Mutating a minibinder against a Tissierellia ATP-binding protein

The surface this binder covers on its target, an ATP-binding protein from Tissierellia, spans short helices, strand residues and loops. A largely hydrophobic patch lies beside a polar stretch with charged side chains and accessible backbone. The 89-residue minibinder meets it mainly through its second and third helices.

Target sequence: MLNFIVGPSGSGKTKWLIDEANKDKKSGNGNIVFIDCDDSHIFSLDHDVRLVNAKDYGITSLDKLFGFIFGIVSMDYDVEKIYIDGIYSVIEINCDMLCKFKDDVDAYCKKHNLKVFMGIDIPREKLCKHAIESSIELKVE

Starting binder: GLDEEIREAYERALELLEIGEERGIDNAKRYAQILRDALFFVRAAEYYERAMGSEEAREFVIEIKRGEVKRLERIAEALEREIEEAERQ

Predicted structure:
């Protein structure tokens, strides 16, 4: 299931994603992949989390991001969770694109027992109903 | 080709990591994990390309491979700097 982490700049989306990835690794859960866009957090993540920079790999569309997730999970069935931070800095995303992407990823997640957590900059109330139901809203104040 | 460039960049970074580990550089464990994962993402992209078979998927694999060369080169450069710093102490 794809879950969106929603909140304005400074609401702690990056911290939430990093903290959750590190917590999952300490619990001994399956393999964790963290997709980042600028390497600024390379030393904040547990050494056993697989870190990748989407910008280095030319992941400039949601279709490419889906293809990348597909390849990761198809190659390694032990990947149970994928965390995605900052993708809105390299892909211009609107609500329709997000809802289509969620449908595609959710269908794949069900097949492969995968959970994906993705930070976005679109307000929760502008999302489609099933995306709202799978969102976690963070607040600054 | 790109596969040879990746192999050469990987081997150079690995050689530098071995030197850095011997010299006690602070970030050796993190660089080791990055190198352990280097080929994983390239192979994930190749798996996607074989599954899709489209020209877009082939172009995507090329982009991933170019990115991996750059990533490995940056890691090698960072290792060189940390080794030099360790030698001056």
């Amino acid at each position: 299931m794809l879950n969106f982490i929603v909140g304005p700049s400074g609401s702690g989306k990056t911290k939430w994603l990093i903290d959750e990835a590190n917590k999952d690794k300490k619990s001994g859960n399956g393999n964790i992949v963290f997709i980042d866009c600028d390497d600024s957090h390379i030393f904040s993540l547990d050494h056993d989390v697989r870190l990748v920079n989407a910008k280095d790999y030319g992941i400039t569309s949601l279709d490419k991001l889906f293809g990348f997730i597909f390849g990761i999970v198809s190659m390694d069935y032990d990947v149970e969770k994928i965390y995605i931070d900052g993708i809105y800095s390299v892909i211009e995303i609107n609500c329709d694109m997000l809802c289509k992407f969620k449908d595609d990823v959710d269908a794949y997640c069900k097949k492969h027992n995968l959970k994906v957590f993705m930070g976005i900059d679109i307000p929760r109330e502008k999302l489609c109903k099933h995306a709202i139901e799978s969102s976690i809203e963070l607040k600054v104040e | 080709g790109l596969d040879e460039e990746i192999r050469e960049a990987y081997e150079r970074a690995l050689e530098l990591l071995e030197i850095g580990e011997e010299r006690g550089i602070d970030n050796a464990k993190r660089y080791a994990q990055i190198l352990r994962d280097a080929l994983f993402f390239v192979r994930a992209a190749e798996y996607y390309e074989r599954a899709m078979g489209s020209e877009e998927a082939r172009e995507f694999v090329i982009e991933i491979k170019r990115g991996e060369v750059k990533r490995l080169e940056r890691i090698a450069e960072a290792l060189e700097r940390e080794i030099e710093e360790a030698e001056r102490q």

All structures and binding effects here are predicted by computation, not measured in a laboratory. Each design mutates the working design, the best so far, and is compared with it.

Design 1. I64V, in helix 3, is expected to help. The binder's Ile64 packs against target Tyr57 and Phe68, while the shorter valine reaches only Tyr57. Elsewhere, binder Arg30 gains a hydrogen bond to the target's Leu45 backbone, and binder Arg71 gains one to Tyr57, so the smaller side chain may let the helices settle better. I64V enters the working design.

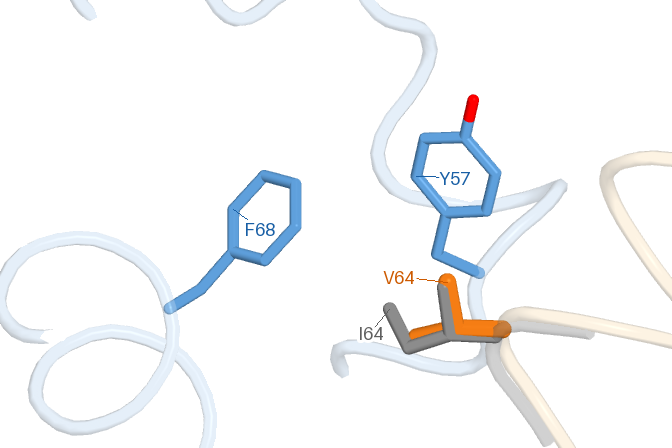
I64V beside target Tyr57 and Phe68, with the old side chain gray, the new one orange and target residues blue. Throughout, dashed lines are the polar contacts of just the one model drawn; only those that persist from model to model count as bonds in the text.

Design 2. F40V/Y48F is predicted to diminish binding sharply. In helix 2, binder Phe40 lies against target Arg50, Ile72, Met75 and Asp76, and binder Tyr48 against target Gly67 and Phe70. The mutant cannot be placed reliably on the target. Losing the ring at 40 is a plausible cause, but the two effects cannot be separated.

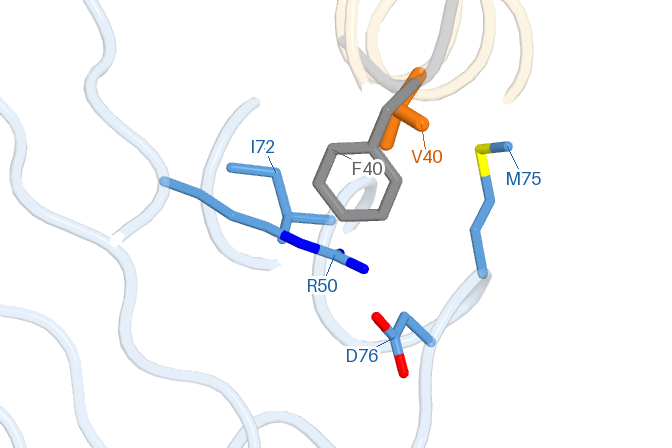
F40V with target Arg50, Ile72, Met75 and Asp76.

Design 3. R43K/F60V is expected to hurt. Lysine at 43, in helix 2, keeps arginine's contact with target Met75. In helix 3, Phe60 covers target Ile59, Lys64 and Phe68, but valine touches only Lys64. The hydrogen bonds gained in design 1 also vanish. Reduced hydrophobic packing may be responsible, though neither mutation is tested alone.

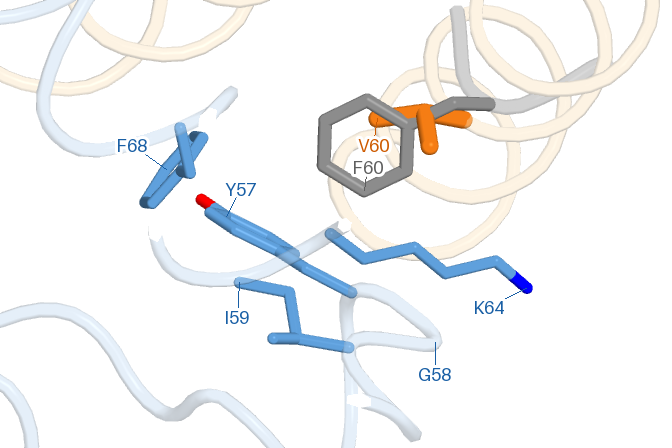
F60V with target Tyr57, Ile59, Lys64 and Phe68.

Design 4. R30V/A44Y, both in helix 2, is predicted to be strongly deleterious. Binder Arg30 hydrogen-bonds to the target backbone at Ile42, Leu45, Asp46 and Val49, which a valine side chain cannot do. Binder Ala44 sits against target Gly71 and Ile72, where tyrosine probably lacks room. Either could explain why no dependable bound arrangement emerges.

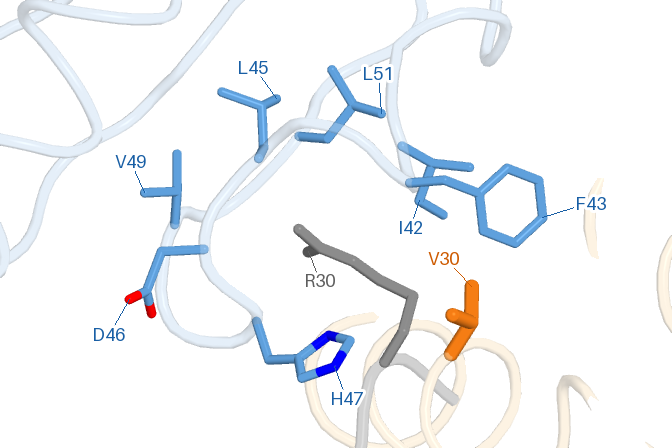
R30V with target Ile42, Phe43, Leu45, Asp46, His47 and Val49.

Design 5. F40I is predicted to diminish binding. Isoleucine only grazes target Arg50 and Met75, and loses phenylalanine's contacts with Ile72 and Asp76. Hydrophobicity alone seems insufficient: a flat ring apparently spans this site better than a branched side chain, which also fits design 2.

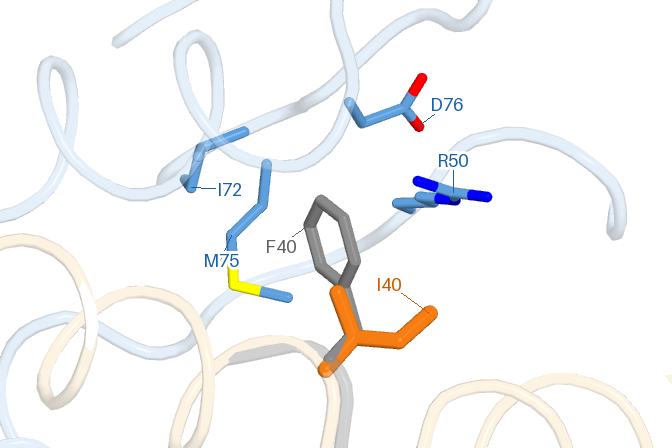
F40I with target Arg50, Ile72, Met75 and Asp76.

Design 6. Y48H is predicted to be neutral. Histidine rests on target Gly67 and Phe70 just as tyrosine does, and binder Tyr31 picks up a contact with target Phe43. The two rings appear to do much the same job, and the working design keeps Tyr48.

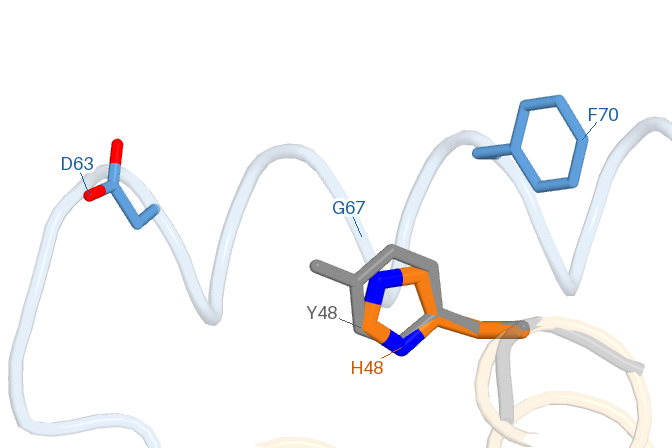
Y48H with target Asp63, Gly67 and Phe70.

Design 7. G67R, in helix 3, is expected to hurt. The binder's glycine hardly reaches target Asp56 and Tyr57. Arginine packs on both and on Gly58, and hydrogen-bonds to the Lys55 backbone, but binder Glu63 loses its salt bridge to target Lys64. The added contacts do not explain the result; fitting in a long, charged side chain may cost more than they return.

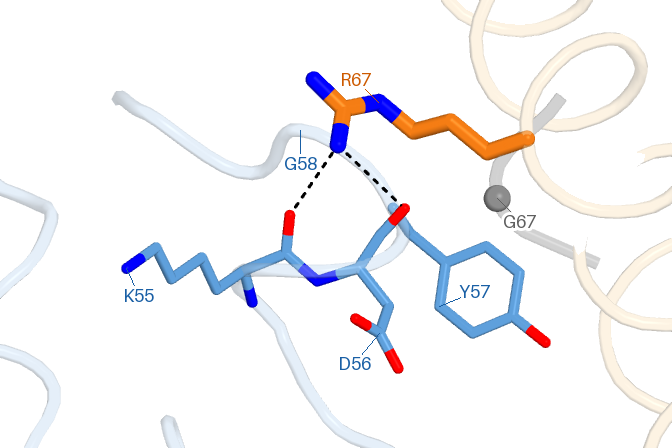
G67R with target Lys55, Asp56, Tyr57 and Gly58.

Design 8. Y48T is predicted to boost binding. Threonine gives up tyrosine's contact with target Phe70, stays against target Gly67, and hydrogen-bonds to the backbone of Gly67 and Gly71. Glycines leave a helix's backbone exposed, which probably suits a short hydroxyl-bearing side chain better than either ring. Elsewhere, binder Arg71 gains a salt bridge to target Asp39, while the hydrogen bonds from design 1 are lost. Y48T is carried forward.

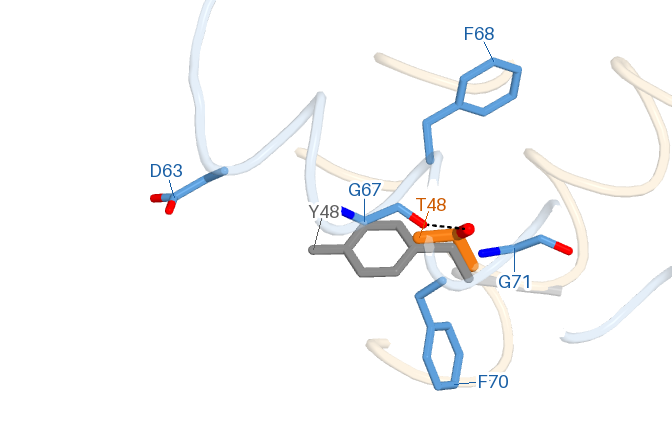
Y48T with target Gly67, Phe68, Phe70 and Gly71.

Design 9. D37E/V64F is expected to hurt badly. Binder Asp37, in helix 2, forms a salt bridge with target Arg50, and binder Val64 touches target Tyr57. Glutamate keeps the charge but lengthens its reach, while phenylalanine adds bulk where trimming is favorable in design 1. The modelled complex is too uncertain to show which matters more.

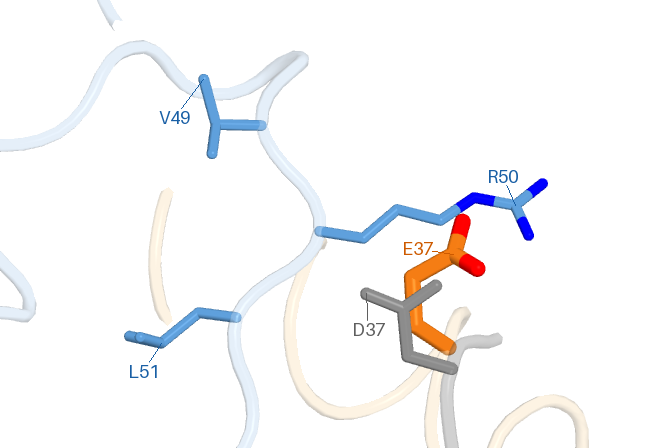
D37E with target Val49, Arg50 and Leu51.

Design 10. F41W/R43I, both in helix 2, is predicted to be highly deleterious. Tryptophan retains Phe41's contacts with target Arg50, Leu51, Val52, Tyr57, Phe68 and Ile72 and adds Val33. Isoleucine, like arginine, touches target Met75. Binder Arg71 loses its salt bridge, but the contacts hardly explain so large a drop. The bigger ring may strain the pocket, or the charge at 43 may matter.

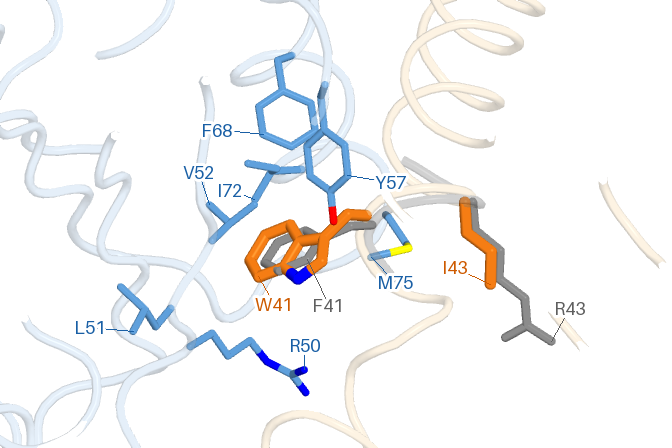
F41W/R43I with target Arg50, Val52, Tyr57, Phe68, Ile72 and Met75.

Design 11. K29P/G67A is predicted to be beneficial. Proline, at the start of helix 2 where it is generally well tolerated, keeps lysine's contact with target His47. Alanine packs on target Asp56 and Tyr57, which glycine merely brushes, without arginine's length or charge. Binder Asp37 and Arg30 gain hydrogen bonds to the target backbone at Leu51 and Leu45, respectively, though binder Glu63 and Arg71 lose salt bridges. Both mutations may steady their helices, and they join the working design together.

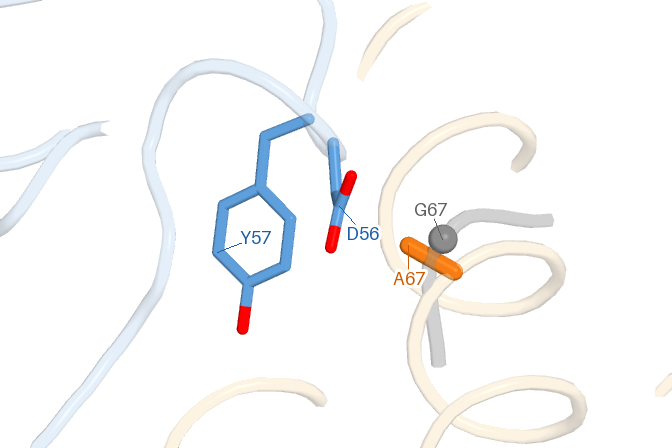
G67A with target Asp56 and Tyr57.

Design 12. F41Q/E56F is expected to hurt severely, and the binder has no credible modelled position. Polar glutamine replaces the ring that fills the target's pocket around Val52, Tyr57, Phe68 and Ile72. In helix 3, phenylalanine replaces Glu56, removing an acid beside target Lys64. The pocket is the likelier problem, although this pair cannot establish that.

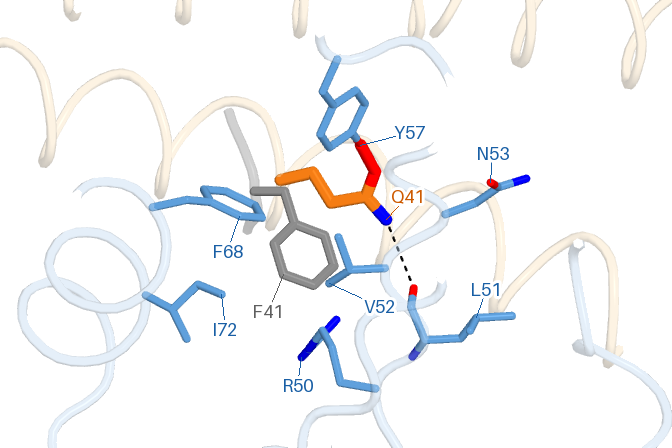
F41Q with target Val52, Tyr57, Phe68 and Ile72.

Design 13. Q33R, in helix 2, is predicted to be deleterious. Glutamine packs on target His47 and Asp48, whereas arginine hydrogen-bonds to the target backbone at Ile42, Leu45, Asp46 and Val49. Binder Arg30 already uses these partners and now loses Ile42 and Leu45, suggesting that the arginines compete. Binder Arg36 also ends up near target Arg50, bringing like charges together.

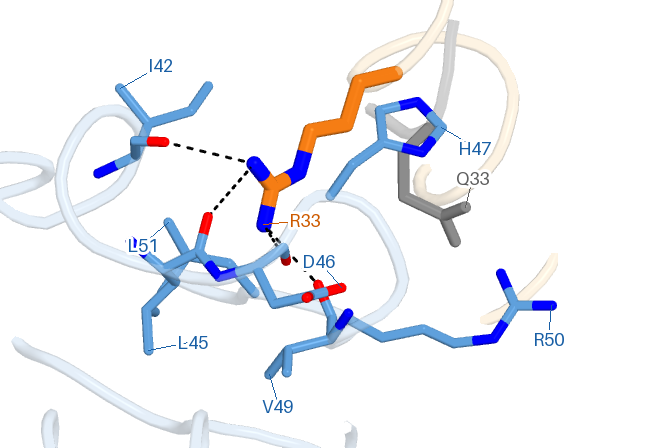
Q33R with target Ile42, Leu45, Asp46, His47 and Val49.

Design 14. E56L/F60L is predicted to diminish binding. Leucine at 56 keeps glutamate's contact with target Lys64 and adds Asp63. Leucine at 60 touches only target Phe68, where phenylalanine also reaches Tyr57 and Ile59. Binder Glu59 gains a salt bridge to target Lys64, but binder Asp37 loses its backbone hydrogen bond. As in design 3, a smaller residue at 60 may be the cost, though it is again paired with another mutation.

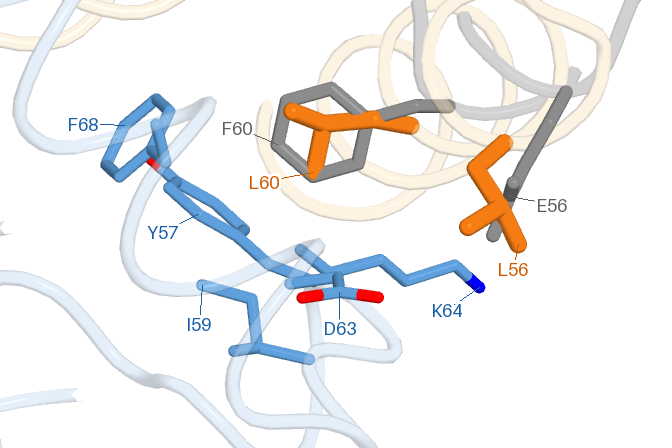
E56L/F60L with target Tyr57, Ile59, Asp63, Lys64 and Phe68.

Design 15. Q33R/F41L is expected to hurt greatly. Arg33 again binds the target's loop backbone at Arg30's expense. Leucine at 41 keeps target Val52, Tyr57 and Phe68 but loses Val33, Arg50, Leu51 and Ile72. The drop exceeds that for Q33R alone, so an underfilled pocket probably adds to the damage.

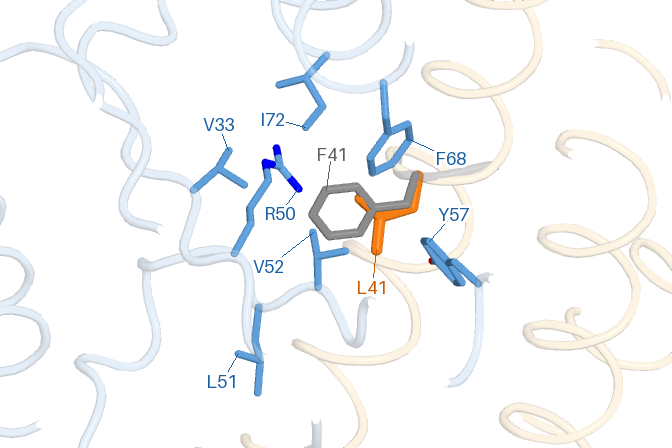
F41L with target Val33, Arg50, Leu51, Val52, Tyr57, Phe68 and Ile72.

Design 16. E22K/N27H is predicted to boost binding. Position 22, in helix 1, makes no lasting target contact as either glutamate or lysine. In the following loop, histidine packs on target Phe43, as asparagine does. A ring may suit that aromatic neighbor, or the charge reversal may act indirectly, but the contacts do not settle it. Both mutations are kept.

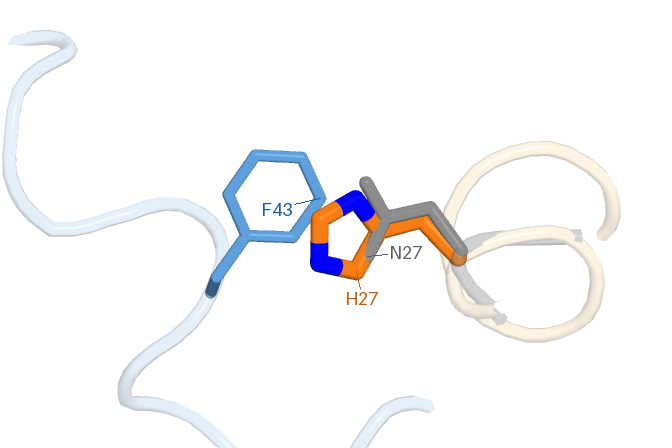
N27H with target Phe43.

Design 16 is the best overall, combining E22K, N27H, K29P, Y48T, I64V and G67A. Its interface is modelled with confidence, and it is predicted to bind far better than the starting design.

Final binder: GLDEEIREAYERALELLEIGEKRGIDHAPRYAQILRDALFFVRAAEYTERAMGSEEAREFVIEVKRAEVKRLERIAEALEREIEEAERQ

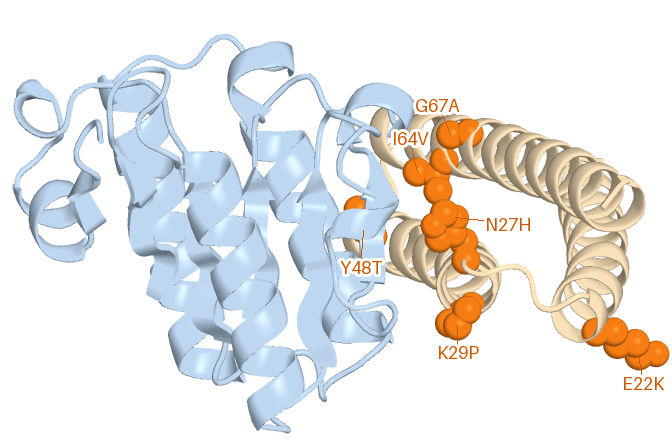
The final complex, with the target pale blue, the binder pale orange and side chains that differ from the start as orange spheres.

The predictions favor a core of binder phenylalanines: Phe41 in the pocket lined by target Val52, Tyr57, Phe68 and Ile72, Phe40 across target Arg50 and Met75, and, less certainly, Phe60 against target Ile59 and Phe68. Around these they favor small binder residues: Ala44 and hydrogen-bonding Thr48 against the target's glycine-bearing helix, and Val64 and Ala67 beside target Tyr57. On the polar side, the favored design uses binder Arg30 to bond with the target's loop backbone and binder Asp37 to pair with target Arg50, while binder His27 and Pro29 rest on target Phe43 and His47, respectively.

The predictions argue against shrinking the ring at binder position 40 or 41 and against arginine at 33 or 67. Tryptophan at 41 and bulky rings at 44 or 64 also look risky, though that evidence comes only from paired mutations.